How does a small helical protein grip a surface where greasy side chains lie beside charged ones, many of them on loops? Covering nonpolar atoms is favorable, but any polar group that loses its water needs a new partner. A minibinder faces this problem on the target here, a zinc-finger domain-containing protein from Streptomyces.

Target sequence: MAIEEEREAARRRAEERRPPPPDWLMERGIGAESPPVRVHQGWCDMAKGVRVKGISEDQARRALYGHVEACPFCNPDTALRVIPE

Starting binder: DMIELMIEAVEELEKARPKTEEEARRLGEEIIERLAKEKGLEKALKSYLWVFGYMVRRVEREYGKDLSAEELIKALKKMFERNARKRRRRRNS

Modelled complex:
């Protein structure tokens, strides 16, 4: 009984230490230059199966402000209230 | 909203009971176009069709040959509903 409680506590500590899924993703193109292609929210299924890297909120804002395309499925620009010019 | 429009379109597609995968794809595109026009979202229509086509191709890769219209429609509905749940969790967390 005490051993099982300790095992559950260890599992919970491991889960709490696991980095959370990224809130924002940068999709990059193929090739050595790896150009930015599209920004996605972290839950976006359009980002599965393509090259993505987690980025911070500030990095996502900078990319969208710099005219990197906002994914039309998950609308990260709307979520961040970014109006690119 | 893109996800909500897609769910509505797939529900109409399901009721229409297309006979083949190709008929389902074609009719789905027609429904999306109509819904976008009705909702005043014509500027985004190209994006809606791109997302729909992307999800169709993804289902085709998973199921391979012999994908039925019913299987395609169910898979599309599941995908869009799953993404709606993920979006709600993000906003509520």
């Amino acid at each position: 009984m005490a051993i099982e409680e300790e095992r559950e506590a260890a599992r919970r500590r491991a889960e709490e230490r696991r980095p959370p899924p990224p809130d924002w993703l940068m999709e990059r193109g193929i090739g050595a230059e790896s150009p930015p292609v599209r920004v996605h929210q972290g839950w976006c299924d359009m980002a599965k199966g393509v090259r993505v890297k987690g980025i911070s909120e500030d990095q996502a804002r900078r990319a969208l402000y710099g005219h990197v395309e906002a994914c039309p499925f998950c609308n990260p620009d709307t979520a961040l209230r970014v109006i690119p010019e | 909203d893109m996800i909500e429009l897609m769910i509505e379109a797939v529900e109409e597609l399901e009721k229409a009971r297309p006979k083949t995968e190709e008929e389902a794809r074609r009719l789905g595109e027609e429904i999306i176009e109509r819904l976008a026009k009705e909702k005043g979202l014509e500027k985004a229509l190209k994006s809606y069709l791109w997302v729909f086509g992307y999800m169709v191709r993804r289902v085709e890769r998973e199921y391979g040959k012999d994908l039925s219209a019913e299987e395609l429609i169910k898979a599309l509905k599941k995908m869009f509903e799953r993404n709606a749940r993920k979006r709600r969790r993000r906003r509520n967390s």

All structures and changes in binding are computed, not measured in a laboratory. Each design is made from the baseline, the best design so far, and compared with it. The first baseline is the starting binder, which has no reliable placement on the target.

Say we engineer R58K, R82K and N83L into the binder. Gain, loss, or no real change in predicted binding?

Prediction: Loss. Lysines keep the positive charges in helices 3 and 4, while leucine removes an amide from helix 4. Neither version docks convincingly, so contacts cannot explain the drop. The baseline stays.

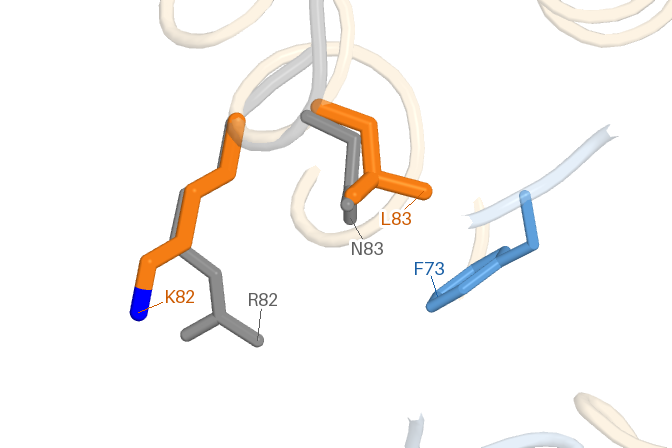
N83L and R82K near target F73, with the old binder laid onto the new pose; old side chains are gray, new ones orange and target residues blue. In every panel, a dashed line is a polar contact in that particular model; the description keeps to bonds found in a majority of the models.

If the baseline acquires A36V, R82K and N83L, which way is binding expected to move?

Prediction: Downward, most likely. The same helix 4 pair now accompanies a bulkier residue in helix 2, and placement remains uncertain. The shared pair may be responsible, but it is never tested alone. Nothing is kept.

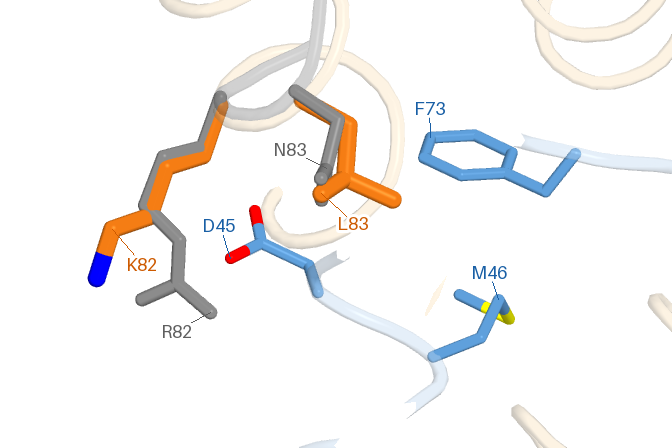
N83L and R82K near target D45, M46 and F73, with the old binder laid onto the new pose.

Quick sanity check on R58I: gain, loss, or wash?

Prediction: Wash. Isoleucine removes a positive charge from helix 3 and only grazes target D45, apparently too little to matter. The baseline is unchanged.

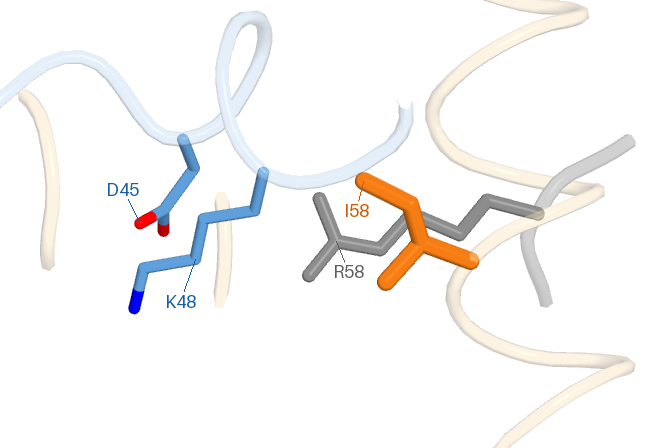
R58I with target D45 and K48.

Gain, loss or no change from S47D with M55F?

Prediction: Gain. The binder now takes a definite position. On helix 3, its F55 rests against target D45, M46 and F73, while its D47 meets target P72 despite the like charge of target E69 nearby. A rigid ring plausibly suits this patch better than flexible methionine, though the two substitutions share the credit. Both enter the baseline.

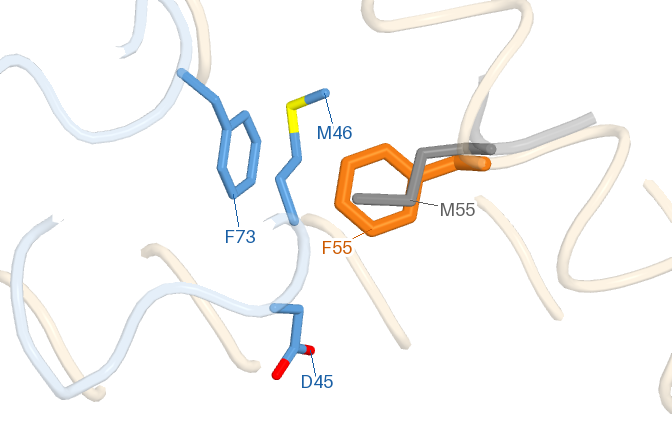
M55F with target D45, M46 and F73.

Say we introduce M2I, I3Y and F55I. Does modelled binding rise, fall or hold?

Prediction: It falls sharply. In the baseline, binder M2 on helix 1 touches target P72 and F73, and binder I3 touches target W43 and F73. Reshaping both while removing the F55 ring leaves no dependable docking, and the blame cannot be divided. All three are discarded.

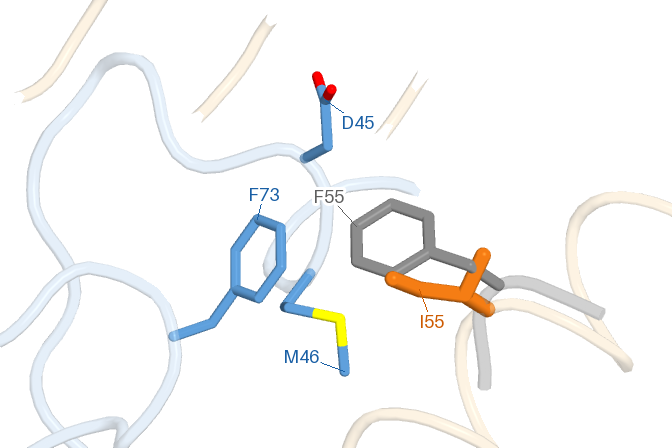
F55I with target D45, M46 and F73.

Suppose the baseline acquires V51I, Y54F and N83V. Which direction does computed binding take?

Prediction: Steeply downward, most likely. Beforehand, binder V51 lies against target M46 and F73, and binder Y54 hydrogen-bonds to the target backbone at D45 and K48. Binder N83 bonds to both backbone and side chain of target D45. Afterward, the placement is uncertain. Losing the hydroxyl and amide could explain this, as could crowding at position 51. The baseline stands.

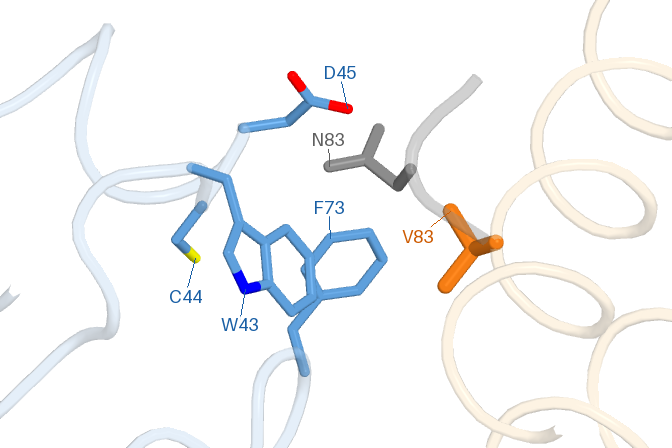
N83V with target W43, C44, D45 and F73.

A quick check on S93N: gain, loss, or wash?

Prediction: Wash. The binder's last residue sits in a loop and makes no lasting target contact as either serine or asparagine. Serine stays.

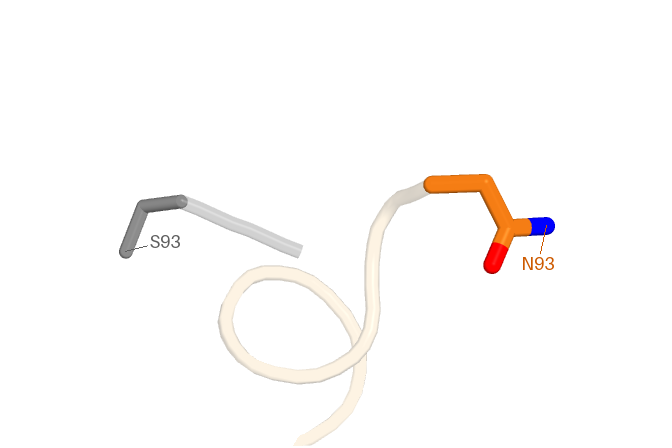
S93N, with the old binder laid onto the new pose and no target residue close enough to draw.

Gain, loss or no change from D47V?

Prediction: A large loss. Binder D47 touches target P72 and lies near target E69, so valine might seem to relieve repulsion, yet the complex loses its defined arrangement. The contacts do not explain why, although valine's poor fit to helices may contribute. D47 is retained.

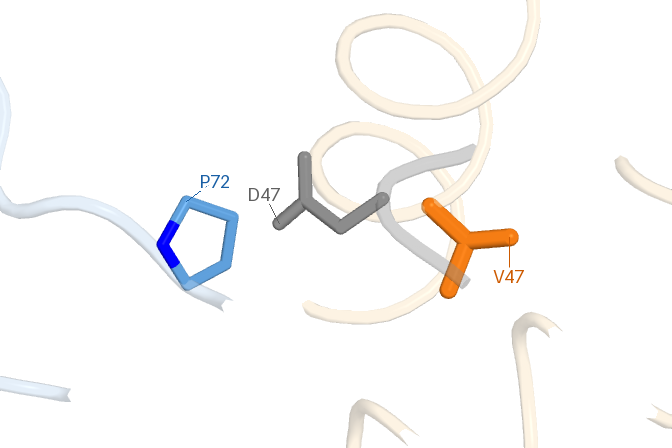
D47V with target P72.

Say we build M2Y and I3V into the binder. Gain, loss, or no real change in expected binding?

Prediction: A large loss. Binder M2 and I3 together cover target W43, P72 and F73. With one enlarged and the other shortened, no reliable fit emerges. This suggests that shape matters here, beyond simple greasiness. Neither substitution is kept.

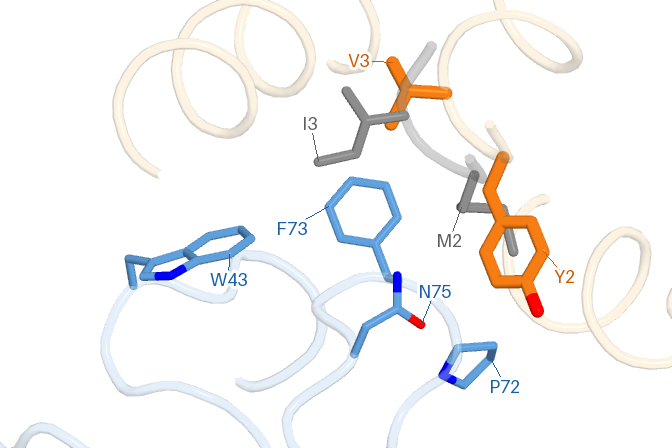
M2Y and I3V with target W43, P72, F73 and N75.

If the baseline picks up R58L, where does predicted binding go?

Prediction: Upward, most likely. Binder R58 hydrogen-bonds to the backbone of target D45 but holds a positive charge near target K48. Leucine gives up that bond and nestles against K48, probably trading repulsion for nonpolar contact, although binder R82 now comes near that lysine. Isoleucine may have made no difference earlier because that binder lacked a settled interface. R58L joins the baseline.

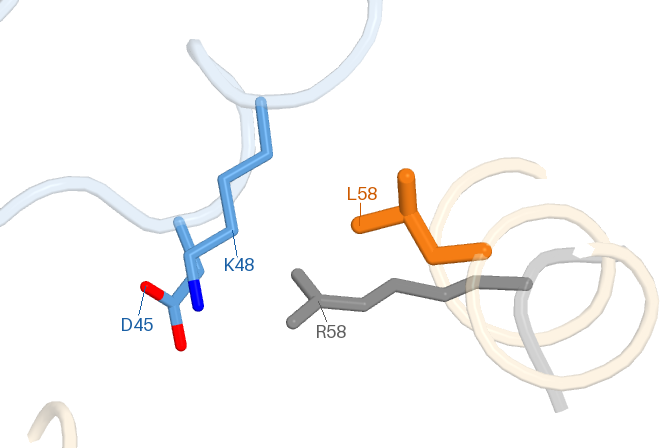
R58L with target D45 and K48.

Quick check on F55K: gain, loss, or wash?

Prediction: A large loss. Binder F55 sits against target D45, M46 and F73, and with lysine the binder has no clear placement. Burying a charge beside methionine and phenylalanine likely costs more than any attraction to D45 repays. F55 stays.

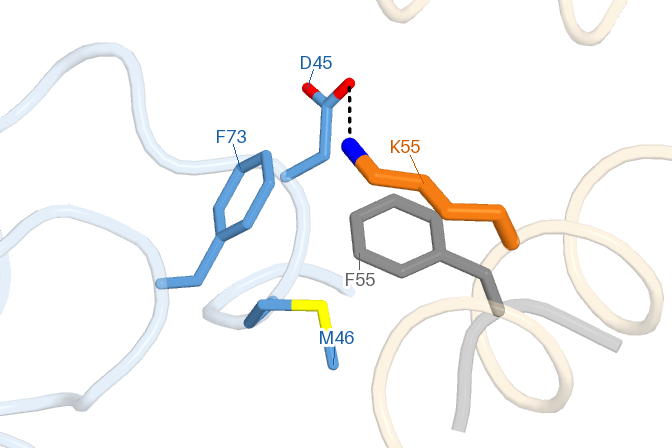
F55K with target D45, M46 and F73.

Gain, loss or no change from R87F?

Prediction: A large loss. Binder R87, on helix 4, leans on target W43, and phenylalanine leaves the docking unresolved. A flexible chain with a polar tip may lie along this tryptophan more easily than a rigid ring. The baseline holds.

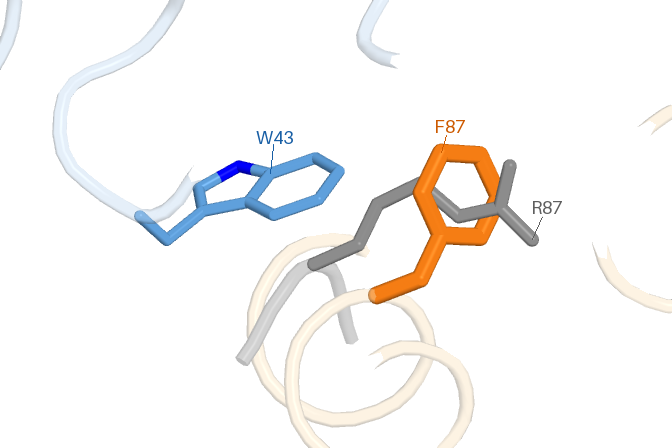
R87F with target W43.

Say we put Y54H into the binder. Does computed binding rise, fall or hold?

Prediction: It rises greatly. In this baseline, binder Y54 touches target M46 and hydrogen-bonds to the target backbone at M46 and K48. Histidine does the same, so the contacts do not account for the gain. Perhaps its smaller ring makes those bonds with better geometry. Y54H is carried forward.

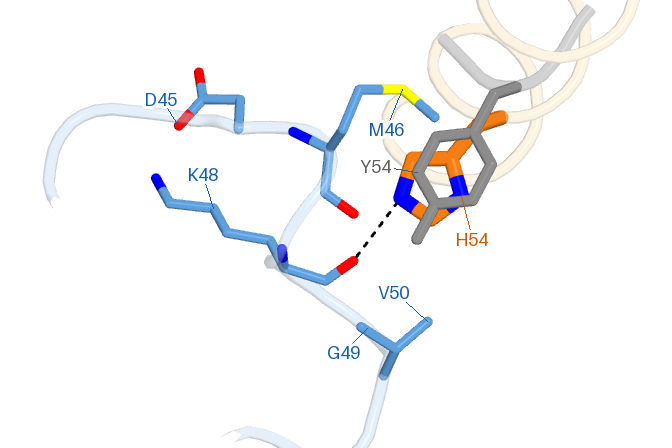
Y54H with target D45, M46, K48, G49 and V50.

Suppose the baseline takes on N83Q, R87Q and R90A. Which way does modelled binding move?

Prediction: Upward, most likely. On helix 4, binder Q83 keeps asparagine's bonds to target D45 and its packing against W43, D45 and F73, and adds a hydrogen bond to the target backbone at W43. Binder Q87 still touches W43, and binder A90 brushes target Q41 and W43 where arginine made no persistent contact. The longer reach of Q83 is a plausible cause, but it is not tested separately. All three enter the baseline.

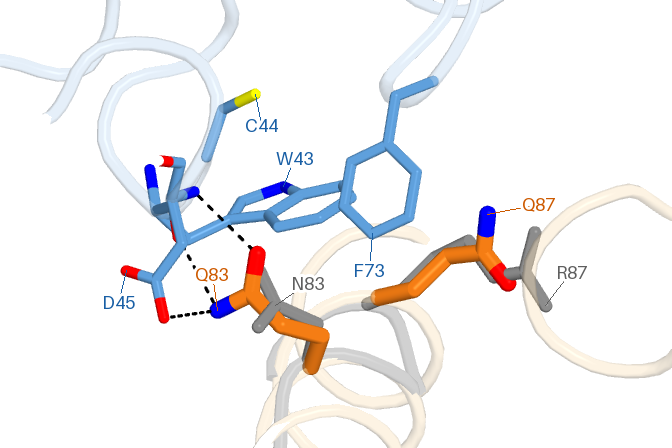
N83Q and R87Q with target W43, C44, D45 and F73.

Quick sanity check on E62D: gain, loss, or wash?

Prediction: Wash. This helix 3 side chain shortens but keeps its charge, and neither form steadily engages the target. E62 remains.

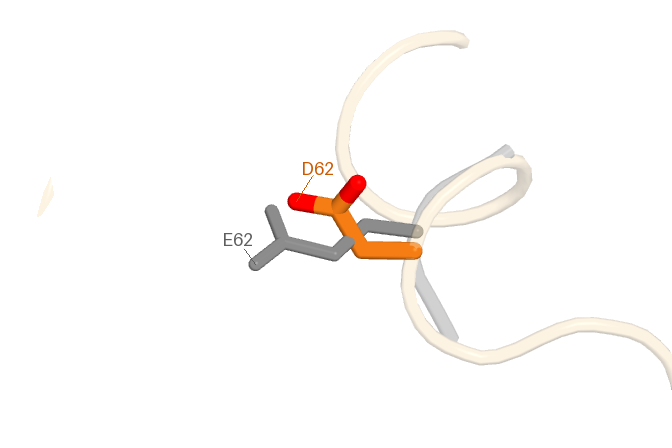
E62D, with no target residue close enough to draw.

Gain, loss or no change from I3P with K78R?

Prediction: A large loss. Binder I3 touches target W43 and F73, whereas proline reaches only F73 and may alter the start of helix 1. Binder position 78, on helix 4, has no stable target contact either way. Proline is therefore the likelier cause, though it is not isolated. Both are discarded.

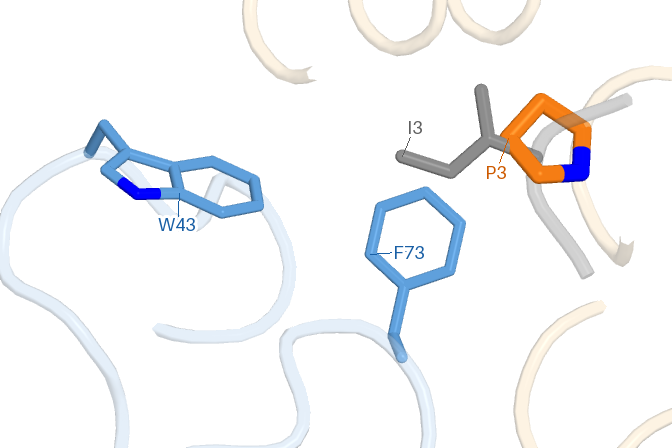
I3P with target W43 and F73.

The best design overall carries S47D, Y54H, M55F, R58L, N83Q, R87Q and R90A. It has a confidently modelled interface and is predicted to bind far better than the start.

Final binder: DMIELMIEAVEELEKARPKTEEEARRLGEEIIERLAKEKGLEKALKDYLWVFGHFVRLVEREYGKDLSAEELIKALKKMFERQARKQRRARNS

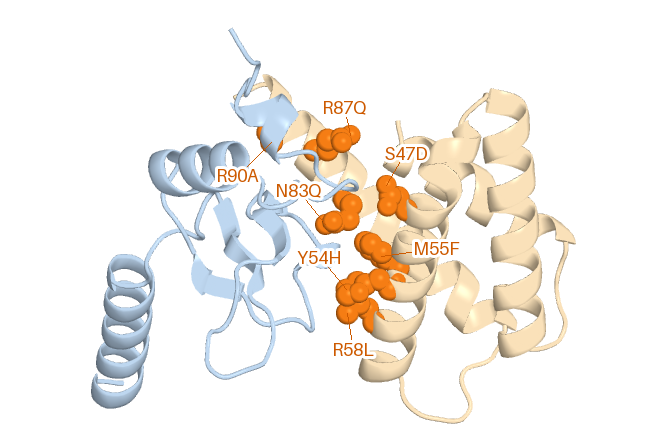
The whole final complex, with the target pale blue, the binder pale orange and side chains that differ from the start as orange spheres.

The predictions favor a binder that covers target W43, M46, P72 and F73 with well-fitted nonpolar side chains. On the binder, these are methionine at 2, isoleucine at 3, valine at 51 and phenylalanine at 55. Binder W50 and F80 also lie on this patch, and binder K86 touches target W43, though none of these three is varied.

Around that core, the predictions favor hydrogen bonds to the target backbone, from histidine at binder position 54 and an amide at 83, glutamine in the best design. They also favor leucine at 58 beside target K48, aspartate at 47 against target P72, and a flexible polar residue at 87 along target W43. They argue against lysine at binder position 55, valine at 47 and phenylalanine at 87. Less certainly, since those substitutions come in groups, they warn against reshaping positions 2 and 3 or stripping the hydrogen-bonding groups from 54 and 83.